Glucosamine 6-phosphate N-acetyltransferase, here from a bony vertebrate, is an enzyme of amino sugar metabolism. The site on this target combines an exposed β-strand with a neighboring helix that bears leucines and basic residues.

Target sequence: AENMQHLKNPFMILWSLFVVEDTKLGAIVATATLVIEHKFTHSCAKRGRIEDVVVSGDCRGKQLGKLLMSTLTLLSKRLNCYKITLECLPKNVAFYTKFGYSVSEENYMYQRFFN

The starting binder, a 69-residue miniprotein, pairs its first strand with the target's strand and lays its first helix against the target's helix.

Starting binder sequence: MKILKETADDIAEVALEQLDKFIDPDIILYTALAVEDEDDDGEEEAGVLFVFEFNEDTGKYEAKYVELP

Predicted complex (target, then binder):
Amino acid sequence: AENMQHLKNPFMILWSLFVVEDTKLGAIVATATLVIEHKFTHSCAKRGRIEDVVVSGDCRGKQLGKLLMSTLTLLSKRLNCYKITLECLPKNVAFYTKFGYSVSEENYMYQRFFN
Amino acid sequence: MKILKETADDIAEVALEQLDKFIDPDIILYTALAVEDEDDDGEEEAGVLFVFEFNEDTGKYEAKYVELP
């Protein structure tokens, strides 16, 4: 049997927070987070996950959502992720579909601990 | 470390490319990067912060790297 020990990629989790400031408003007007995780089940393949996408309703016509989604999607490809995922309310599905995202056949399950 | 620097360079390149398509001088983009490394000696990894601002003299966005202490 072969006993080669290969060092895996040295990071388990990488995340990058993106924050957009509008200097005339003096405020944070959009955010998004990209989380990249190594998966043992896919020969240490990388998986991207987008979290906390928020765009201020007062930023009409600025296309900040497009900026963030384009950037995070391209970045996940550049970092060799085999897929990228996110969670959204049903009303927002059409928005993400424009960027090539598809509705998953899998369910997201949760359990709340403070009710 | 080598992975953090390489990833930071990729982030800056992609962000600048997208900002140049967007071009809004009133927008500043901040990007913070952090890594959890299984092989570290137990210290938290230092993060990397980029600030992307529109430069009116060049007509392009520029990245400014902020080294964390």

All structures and changes in binding described here are computed, and none has been checked by experiment. Each candidate is compared with the parent sequence, the best design up to that point. Mutated residues always belong to the binder, and their contact partners to the target.

## Candidate 1

The mutations are Ile28 to Lys, Leu33 to Val, Val35 to Ala and Glu38 to Met. In the parent sequence, Ile28 contacts target Glu21 and Thr23, Leu33 and Val35 touch Leu14, and Glu38 grazes Pro10.

Predicted binding is about the same, so the parent sequence stays. Lys28 keeps the backbone hydrogen bond to Glu21, and both shortened side chains still reach Leu14. Met38 meets Pro10 and Phe11, perhaps offsetting the lost salt bridge between binder Asp10 and target Arg78.

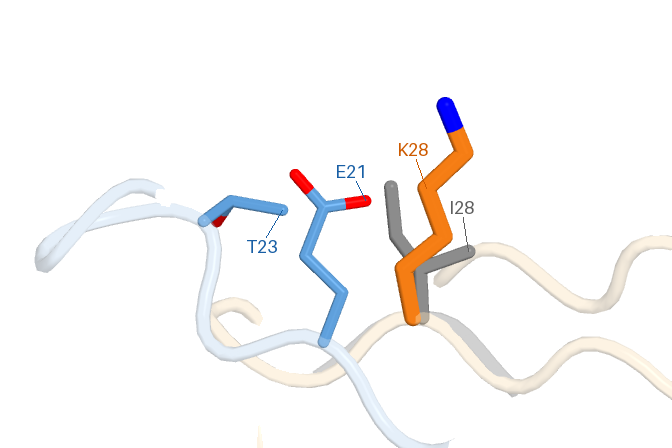
Ile28 to Lys beside target Glu21 and Thr23, with the old side chain gray, the new one orange and target residues blue. These views use one predicted model apiece and draw its polar contacts as dashes; the description keeps to bonds found in a majority of the models.

## Candidate 2

This candidate changes Gln18 to Tyr, Leu29 to Val and Glu36 to Asn. Gln18 hydrogen-bonds to target Ser70 and touches Thr71 and Leu74, Leu29 rests against Phe18, and Glu36 pairs its backbone with Ile13.

The combination is computed to be unfavorable and is dropped. Tyr18 touches only Ser70, without the hydrogen bond, and Val29 trades Phe18 for Val20. Asn36 now pairs with Met12, suggesting that the strands have slipped out of their original alignment.

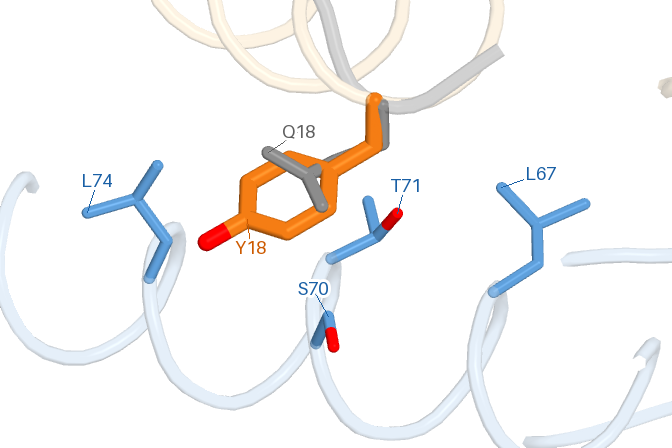
Gln18 to Tyr, with target Leu67, Ser70, Thr71 and Leu74.

## Candidate 3

Here the mutations are Ile3 to Leu, Leu33 to Tyr and Ala34 to Trp. Ile3 has no steady partner, Leu33 touches target Leu14, and Ala34 forms a backbone hydrogen bond with Trp15.

By the model, this candidate is about as likely to bind as the parent sequence, which is retained. Leu3 reaches Met12, Tyr33 adds Ser16, and Trp34 lies against target Trp15. There appears to be room for large rings here, but no net benefit.

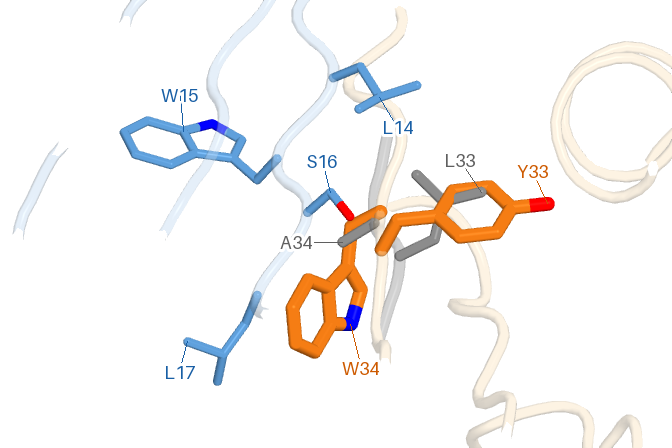
Ala34 to Trp and Leu33 to Tyr, along target Leu14 through Leu17.

## Candidate 4

Ile3 to Trp is combined with Phe22 to Gln, Ala34 to Val and Glu36 to Tyr. Ile3 lacks a partner, Phe22 touches target Gln63 and Leu67, and Ala34 and Glu36 pair with Trp15 and Ile13.

Predicted binding again changes little, and nothing is carried forward. Trp3 reaches Pro10, Gln22 hydrogen-bonds to the Gln63 backbone, and Tyr36 adds backbone pairing with Met12. These gains may be balanced by the binder helix losing touch with target Leu14 and Phe18.

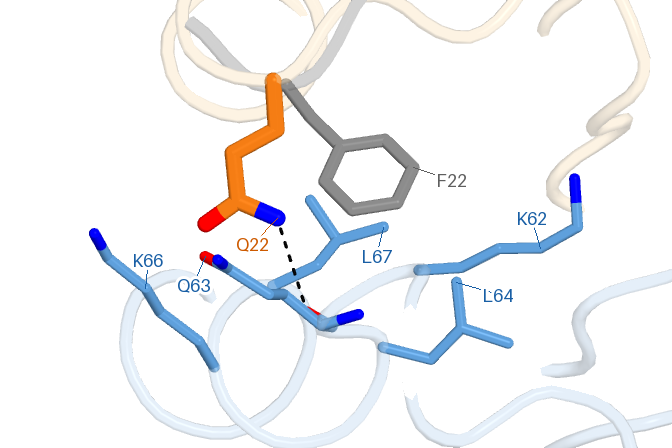
Phe22 to Gln, with target Gln63, Lys66, Leu67 and their neighbors.

## Candidate 5

The next mutations are Tyr30 to Ile, Asp37 to Ile and Glu38 to Trp. Tyr30 pairs with target Val19 and hydrogen-bonds to Glu21, while the two acids only brush the region around Pro10.

The set is computed to be roughly neutral and is not kept. Ile30 retains only the backbone pairing, Ile37 meets Met12, and Trp38 pairs with Phe11. A gain at one end of the strand plausibly cancels a loss at the other.

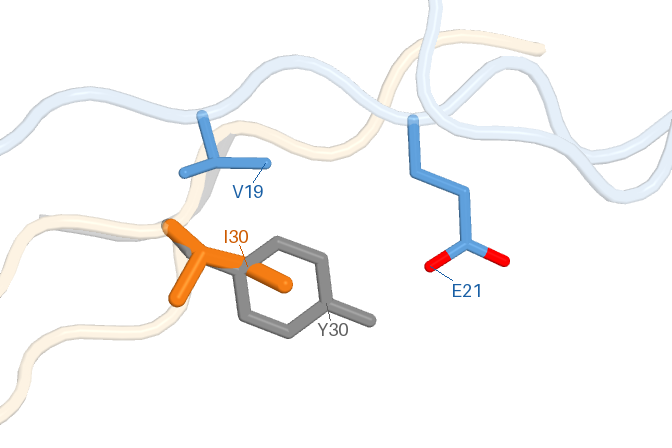
Tyr30 to Ile, opposite target Val19 and Glu21.

## Candidate 6

This candidate carries Ile11 to Thr, Ala32 to Leu, Ala34 to Ile and Val35 to Leu. Ile11 contacts target Phe18 and Leu75, the alanines pair with Leu17 and Trp15, and Val35 touches Leu14.

Predicted binding is stronger, and this becomes the parent sequence. Thr11 keeps both partners, the backbone pairing holds, and Leu35 reaches Met12. Binder Glu36 also gains a hydrogen bond to Trp15. Leucine and especially isoleucine suit a β-strand better than alanine, so a steadier strand may contribute, although no mutation is tested alone.

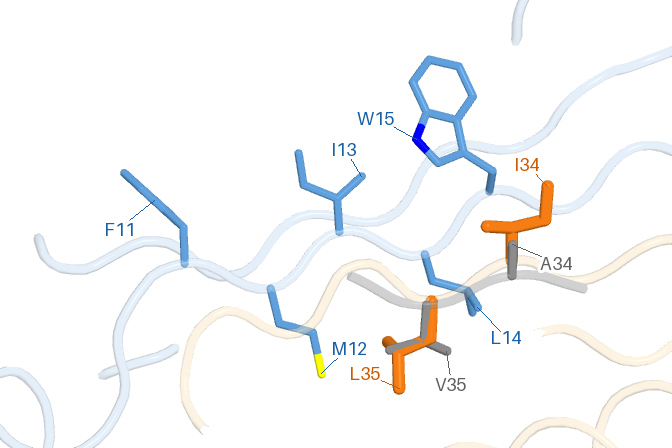
Val35 to Leu and Ala34 to Ile, along target Phe11 through Trp15.

## Candidate 7

The mutations are Thr11 to Arg, Glu13 to Arg, Ile28 to Lys and Thr31 to Ile. Thr11 touches target Phe18 and Leu75, Glu13 forms a salt bridge with Arg78, Ile28 contacts Glu21 and Thr23, and Thr31 touches Phe18.

This candidate is less likely to bind, by the model, and is set aside. Arg13 puts a positive charge beside target Arg78, and Arg11 brings another against Leu14 and Leu75. These are likelier causes than Ile31, which keeps its contact, or Lys28, which was tolerated in candidate 1.

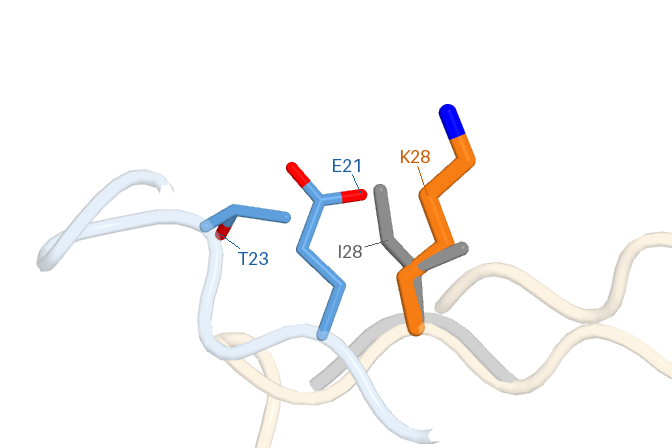
Ile28 to Lys, near target Glu21 and Thr23.

## Candidate 8

Leu19 to Trp accompanies Asp26 to His and Ile28 to Val. Leu19 rests against target Leu67, Asp26 hydrogen-bonds to Thr23 and touches Lys24, and Ile28 contacts Glu21 and Thr23.

Predicted binding is weaker, so the parent sequence stands. Trp19 reaches widely, to Val20, Leu64, Leu67, Leu68 and Thr71. However, Val28 keeps only its backbone pairing, binder Ile27 leaves Val20, and the salt bridge from binder Asp24 to Lys62 disappears. The large ring may crowd its neighbors, and His26 removes a negative charge near target lysines.

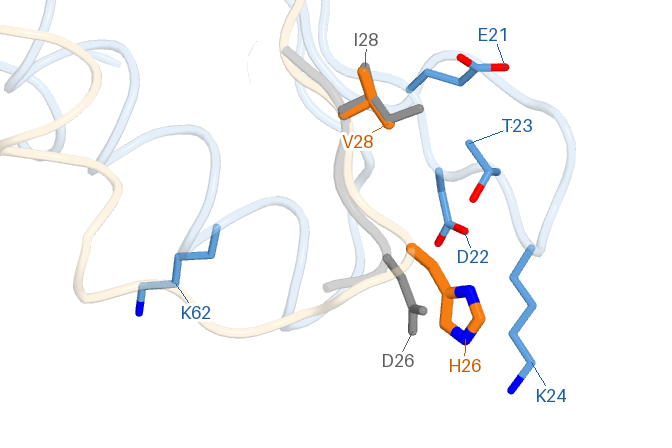
Asp26 to His and Ile28 to Val, with target Glu21 through Lys24 and Lys62.

## Candidate 9

This candidate combines Ile3 to Val, Tyr30 to Asn, Leu35 to Phe and Asp39 to Ala. In the parent sequence, Ile3 and Leu35 touch target Met12, Tyr30 binds Val19 and Glu21, and Asp39 touches Pro10.

The result is computed to be highly unfavorable, and the candidate is discarded. The binder cannot be placed reliably, so no contacts explain the outcome. Isoleucine was tolerated at position 30, and asparagine's lower preference for strands is one possible factor.

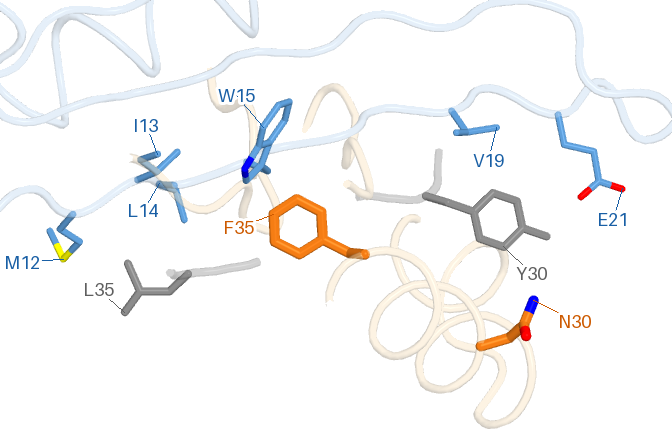
Tyr30 to Asn and Leu35 to Phe, laid onto the parent sequence's pose beside target Met12 through Trp15, Val19 and Glu21.

## Candidate 10

The mutations are Val14 to Ile, Leu33 to Gln and Glu36 to Tyr. Val14 sits among target Thr71, Leu74, Leu75 and Arg78, Leu33 touches Ser16, and Glu36 pairs with Ile13 and hydrogen-bonds to Trp15.

By the model, this candidate is more likely to bind, and it becomes the parent sequence. Ile14 keeps the same partners and may fill the space between them better. Gln33 hydrogen-bonds to Ser16, matching polar with polar. Tyr36 exchanges Trp15 for Phe11, though its presence in neutral candidate 4 argues against crediting it alone.

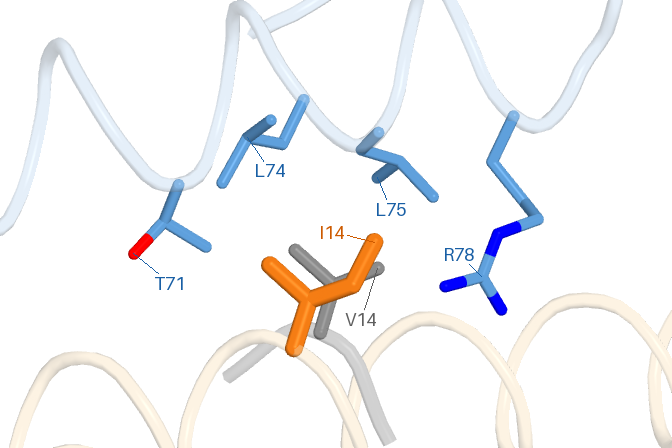
Val14 to Ile, among target Thr71, Leu74, Leu75 and Arg78.

## Candidate 11

Here Asp10 to Met joins Ile23 to Met, Ile34 to Pro and Asp37 to Gln. Asp10 forms a salt bridge with target Arg78, Ile23 touches Gln63 and Leu67, Ile34 pairs with Trp15, and Asp37 grazes Phe11.

Predicted binding weakens, and the mutations are dropped. Proline has no amide hydrogen to donate, and Pro34 loses the backbone bond to Trp15. Met10 gains Leu75 and Leu79 but gives up the salt bridge, while Met23 and Gln37 find no steady partner. Interrupted strand pairing is a likely cost.

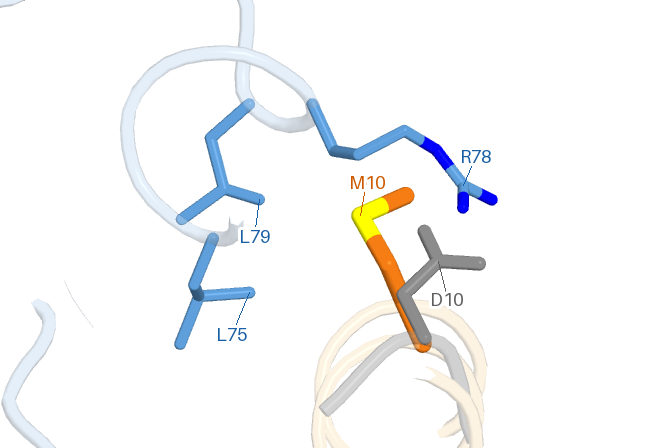
Asp10 to Met, beside target Leu75, Arg78 and Leu79.

## Candidate 12

This candidate changes Phe22 to Leu, Thr31 to Val, Asp37 to Ile and Glu38 to Asp. Phe22 touches target Lys66 and bonds through its backbone to Gln63, Thr31 contacts Phe18, and both acids lie near Phe11.

The set is computed to be favorable and gives the new parent sequence. Leu22 makes only glancing contacts, but Val31 offers Phe18 a fully nonpolar surface, Ile37 meets Met12, and Asp38 pairs with the Phe11 backbone. The longer pairing may help here because binder Tyr30, lost in candidate 5, is still present.

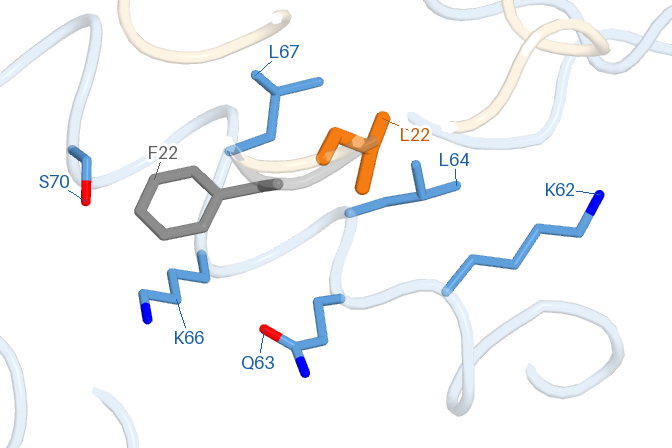
Phe22 to Leu, with target Lys62, Gln63, Leu64, Lys66, Leu67 and Ser70.

## Candidate 13

The mutations are Asp26 to Glu, Val31 to Phe, Asp41 to Arg and Gly42 to Ala. Asp26 contacts target Thr23 and Lys24, Val31 touches Phe18, and the other two have no steady partners.

This design is less likely to bind, by the model, and is not kept. The longer Glu26 forms a salt bridge with Lys62 but also approaches the like charge of Asp22. Phe31 still touches Phe18, and Arg41 and Ala42 remain off the interface, so the contacts give no clear cause.

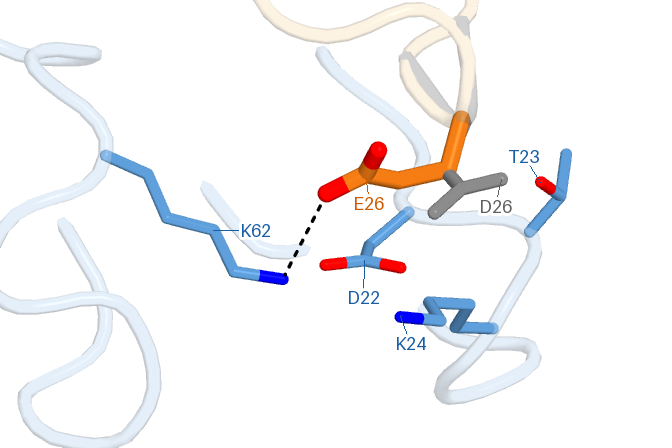
Asp26 to Glu, with target Asp22, Thr23, Lys24 and Lys62.

## Candidate 14

Four isoleucines change: Ile14 to Trp, Ile27 to Arg, Ile28 to Met and Ile34 to Phe. Ile14 fits against the target helix, Ile27 touches Val20, Asp22 and Leu64, and Ile28 and Ile34 pair with Glu21 and Trp15.

Predicted binding is much weaker, and the parent sequence remains. The binder shifts, losing both of those backbone pairings and the salt bridge from its Glu13 to Arg78. Trp14 no longer reaches Leu75, and Arg27 and Met28 merely skim the target. Excess bulk at position 14 and charge at the largely nonpolar site of position 27 are plausible causes.

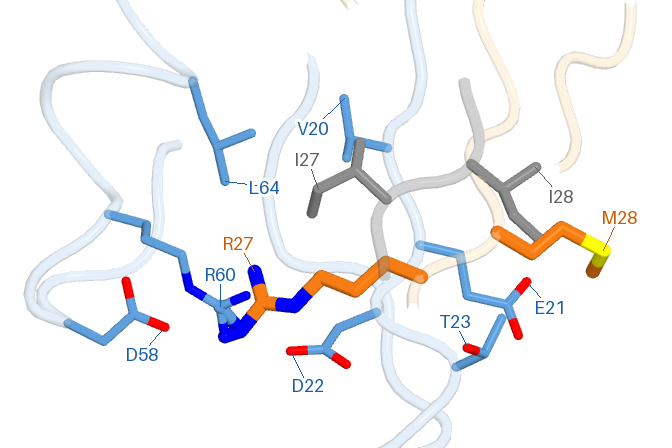
Ile28 to Met and Ile27 to Arg, with target Val20 through Thr23, Asp58, Arg60 and Leu64.

## Candidate 15

The mutations are Asp9 to Lys, Ile23 to Gly and Val48 to Ser. None of the old residues has a steady target contact.

Predicted binding is essentially unchanged, and the parent sequence is kept. The new residues also stay clear of the target, which probably explains the tolerance.

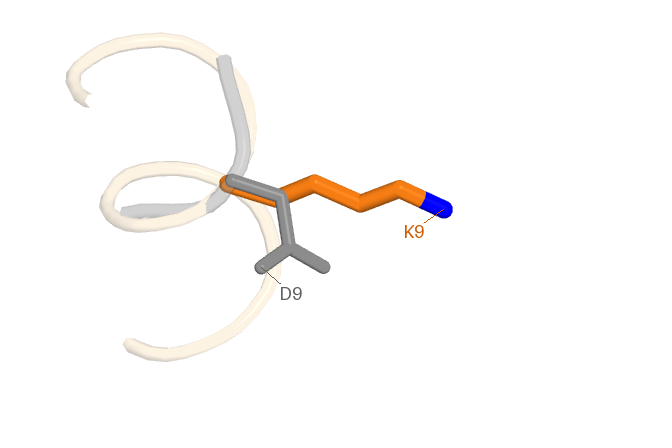
Asp9 to Lys, with no target residue close enough to draw.

## Candidate 16

This candidate carries Leu22 to Asp, Leu32 to Met and Gln33 to Asp. Leu22 grazes target Leu64, Leu67 and their neighbors, Leu32 pairs with Leu17, and Gln33 hydrogen-bonds to Ser16.

The combination is computed to be strongly unfavorable and is rejected. Met32 and Asp33 keep those bonds, and Asp22 just reaches Lys66, but the binder loses contact with target Leu14, Leu75 and Leu79. Position 33 has accepted varied uncharged residues, so the cost may lie in placing a charged, poor strand former near these leucines.

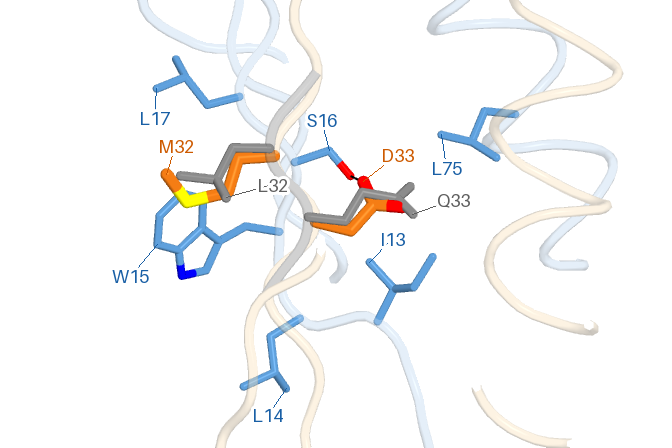
Gln33 to Asp and Leu32 to Met, with target Ile13 through Leu17 and Leu75.

## What the target wants

The best design is candidate 12, which also inherits the mutations of candidates 6 and 10. Its predicted binding is much stronger than that of the starting binder, and its interface is modelled with confidence.

Final binder sequence: MKILKETADDTAEIALEQLDKLIDPDIILYVLQILYIDDDDGEEEAGVLFVFEFNEDTGKYEAKYVELP

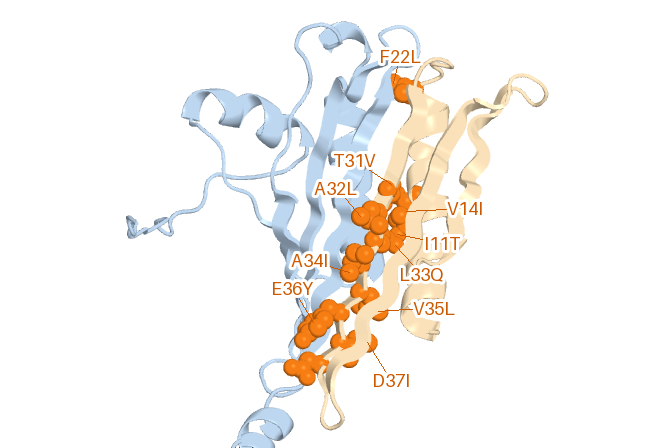
The final complex, with the target pale blue, the binder pale orange and side chains that differ from the start as orange spheres.

The predictions favor an unbroken binder strand, with the even positions from 28 to 38 pairing along the target backbone from Glu21 to Phe11. Between them, aliphatic side chains suit the nonpolar partners: binder Ile27 for target Val20 and Leu64, Leu29 and Val31 for Phe18, and Leu35 and Ile37 for Met12. Uncharged polar groups fit where binder Gln33 meets Ser16 and Tyr30 meets Glu21.

On the binder helix, the predictions favor medium-sized hydrophobic residues at positions 14 and 19, facing target Leu75 and Leu67, and acids at 10 and 13, facing Arg78. In the loop, binder Asp24 and Asp26 complement target Lys62 and Lys24.

Because the mutations come in groups, each individual preference is an inference. The predictions weigh against proline within the pairing strand, positive charge beside target Arg78, tryptophan at binder positions 14 and 19, and charged side chains at 11, 27 and 33.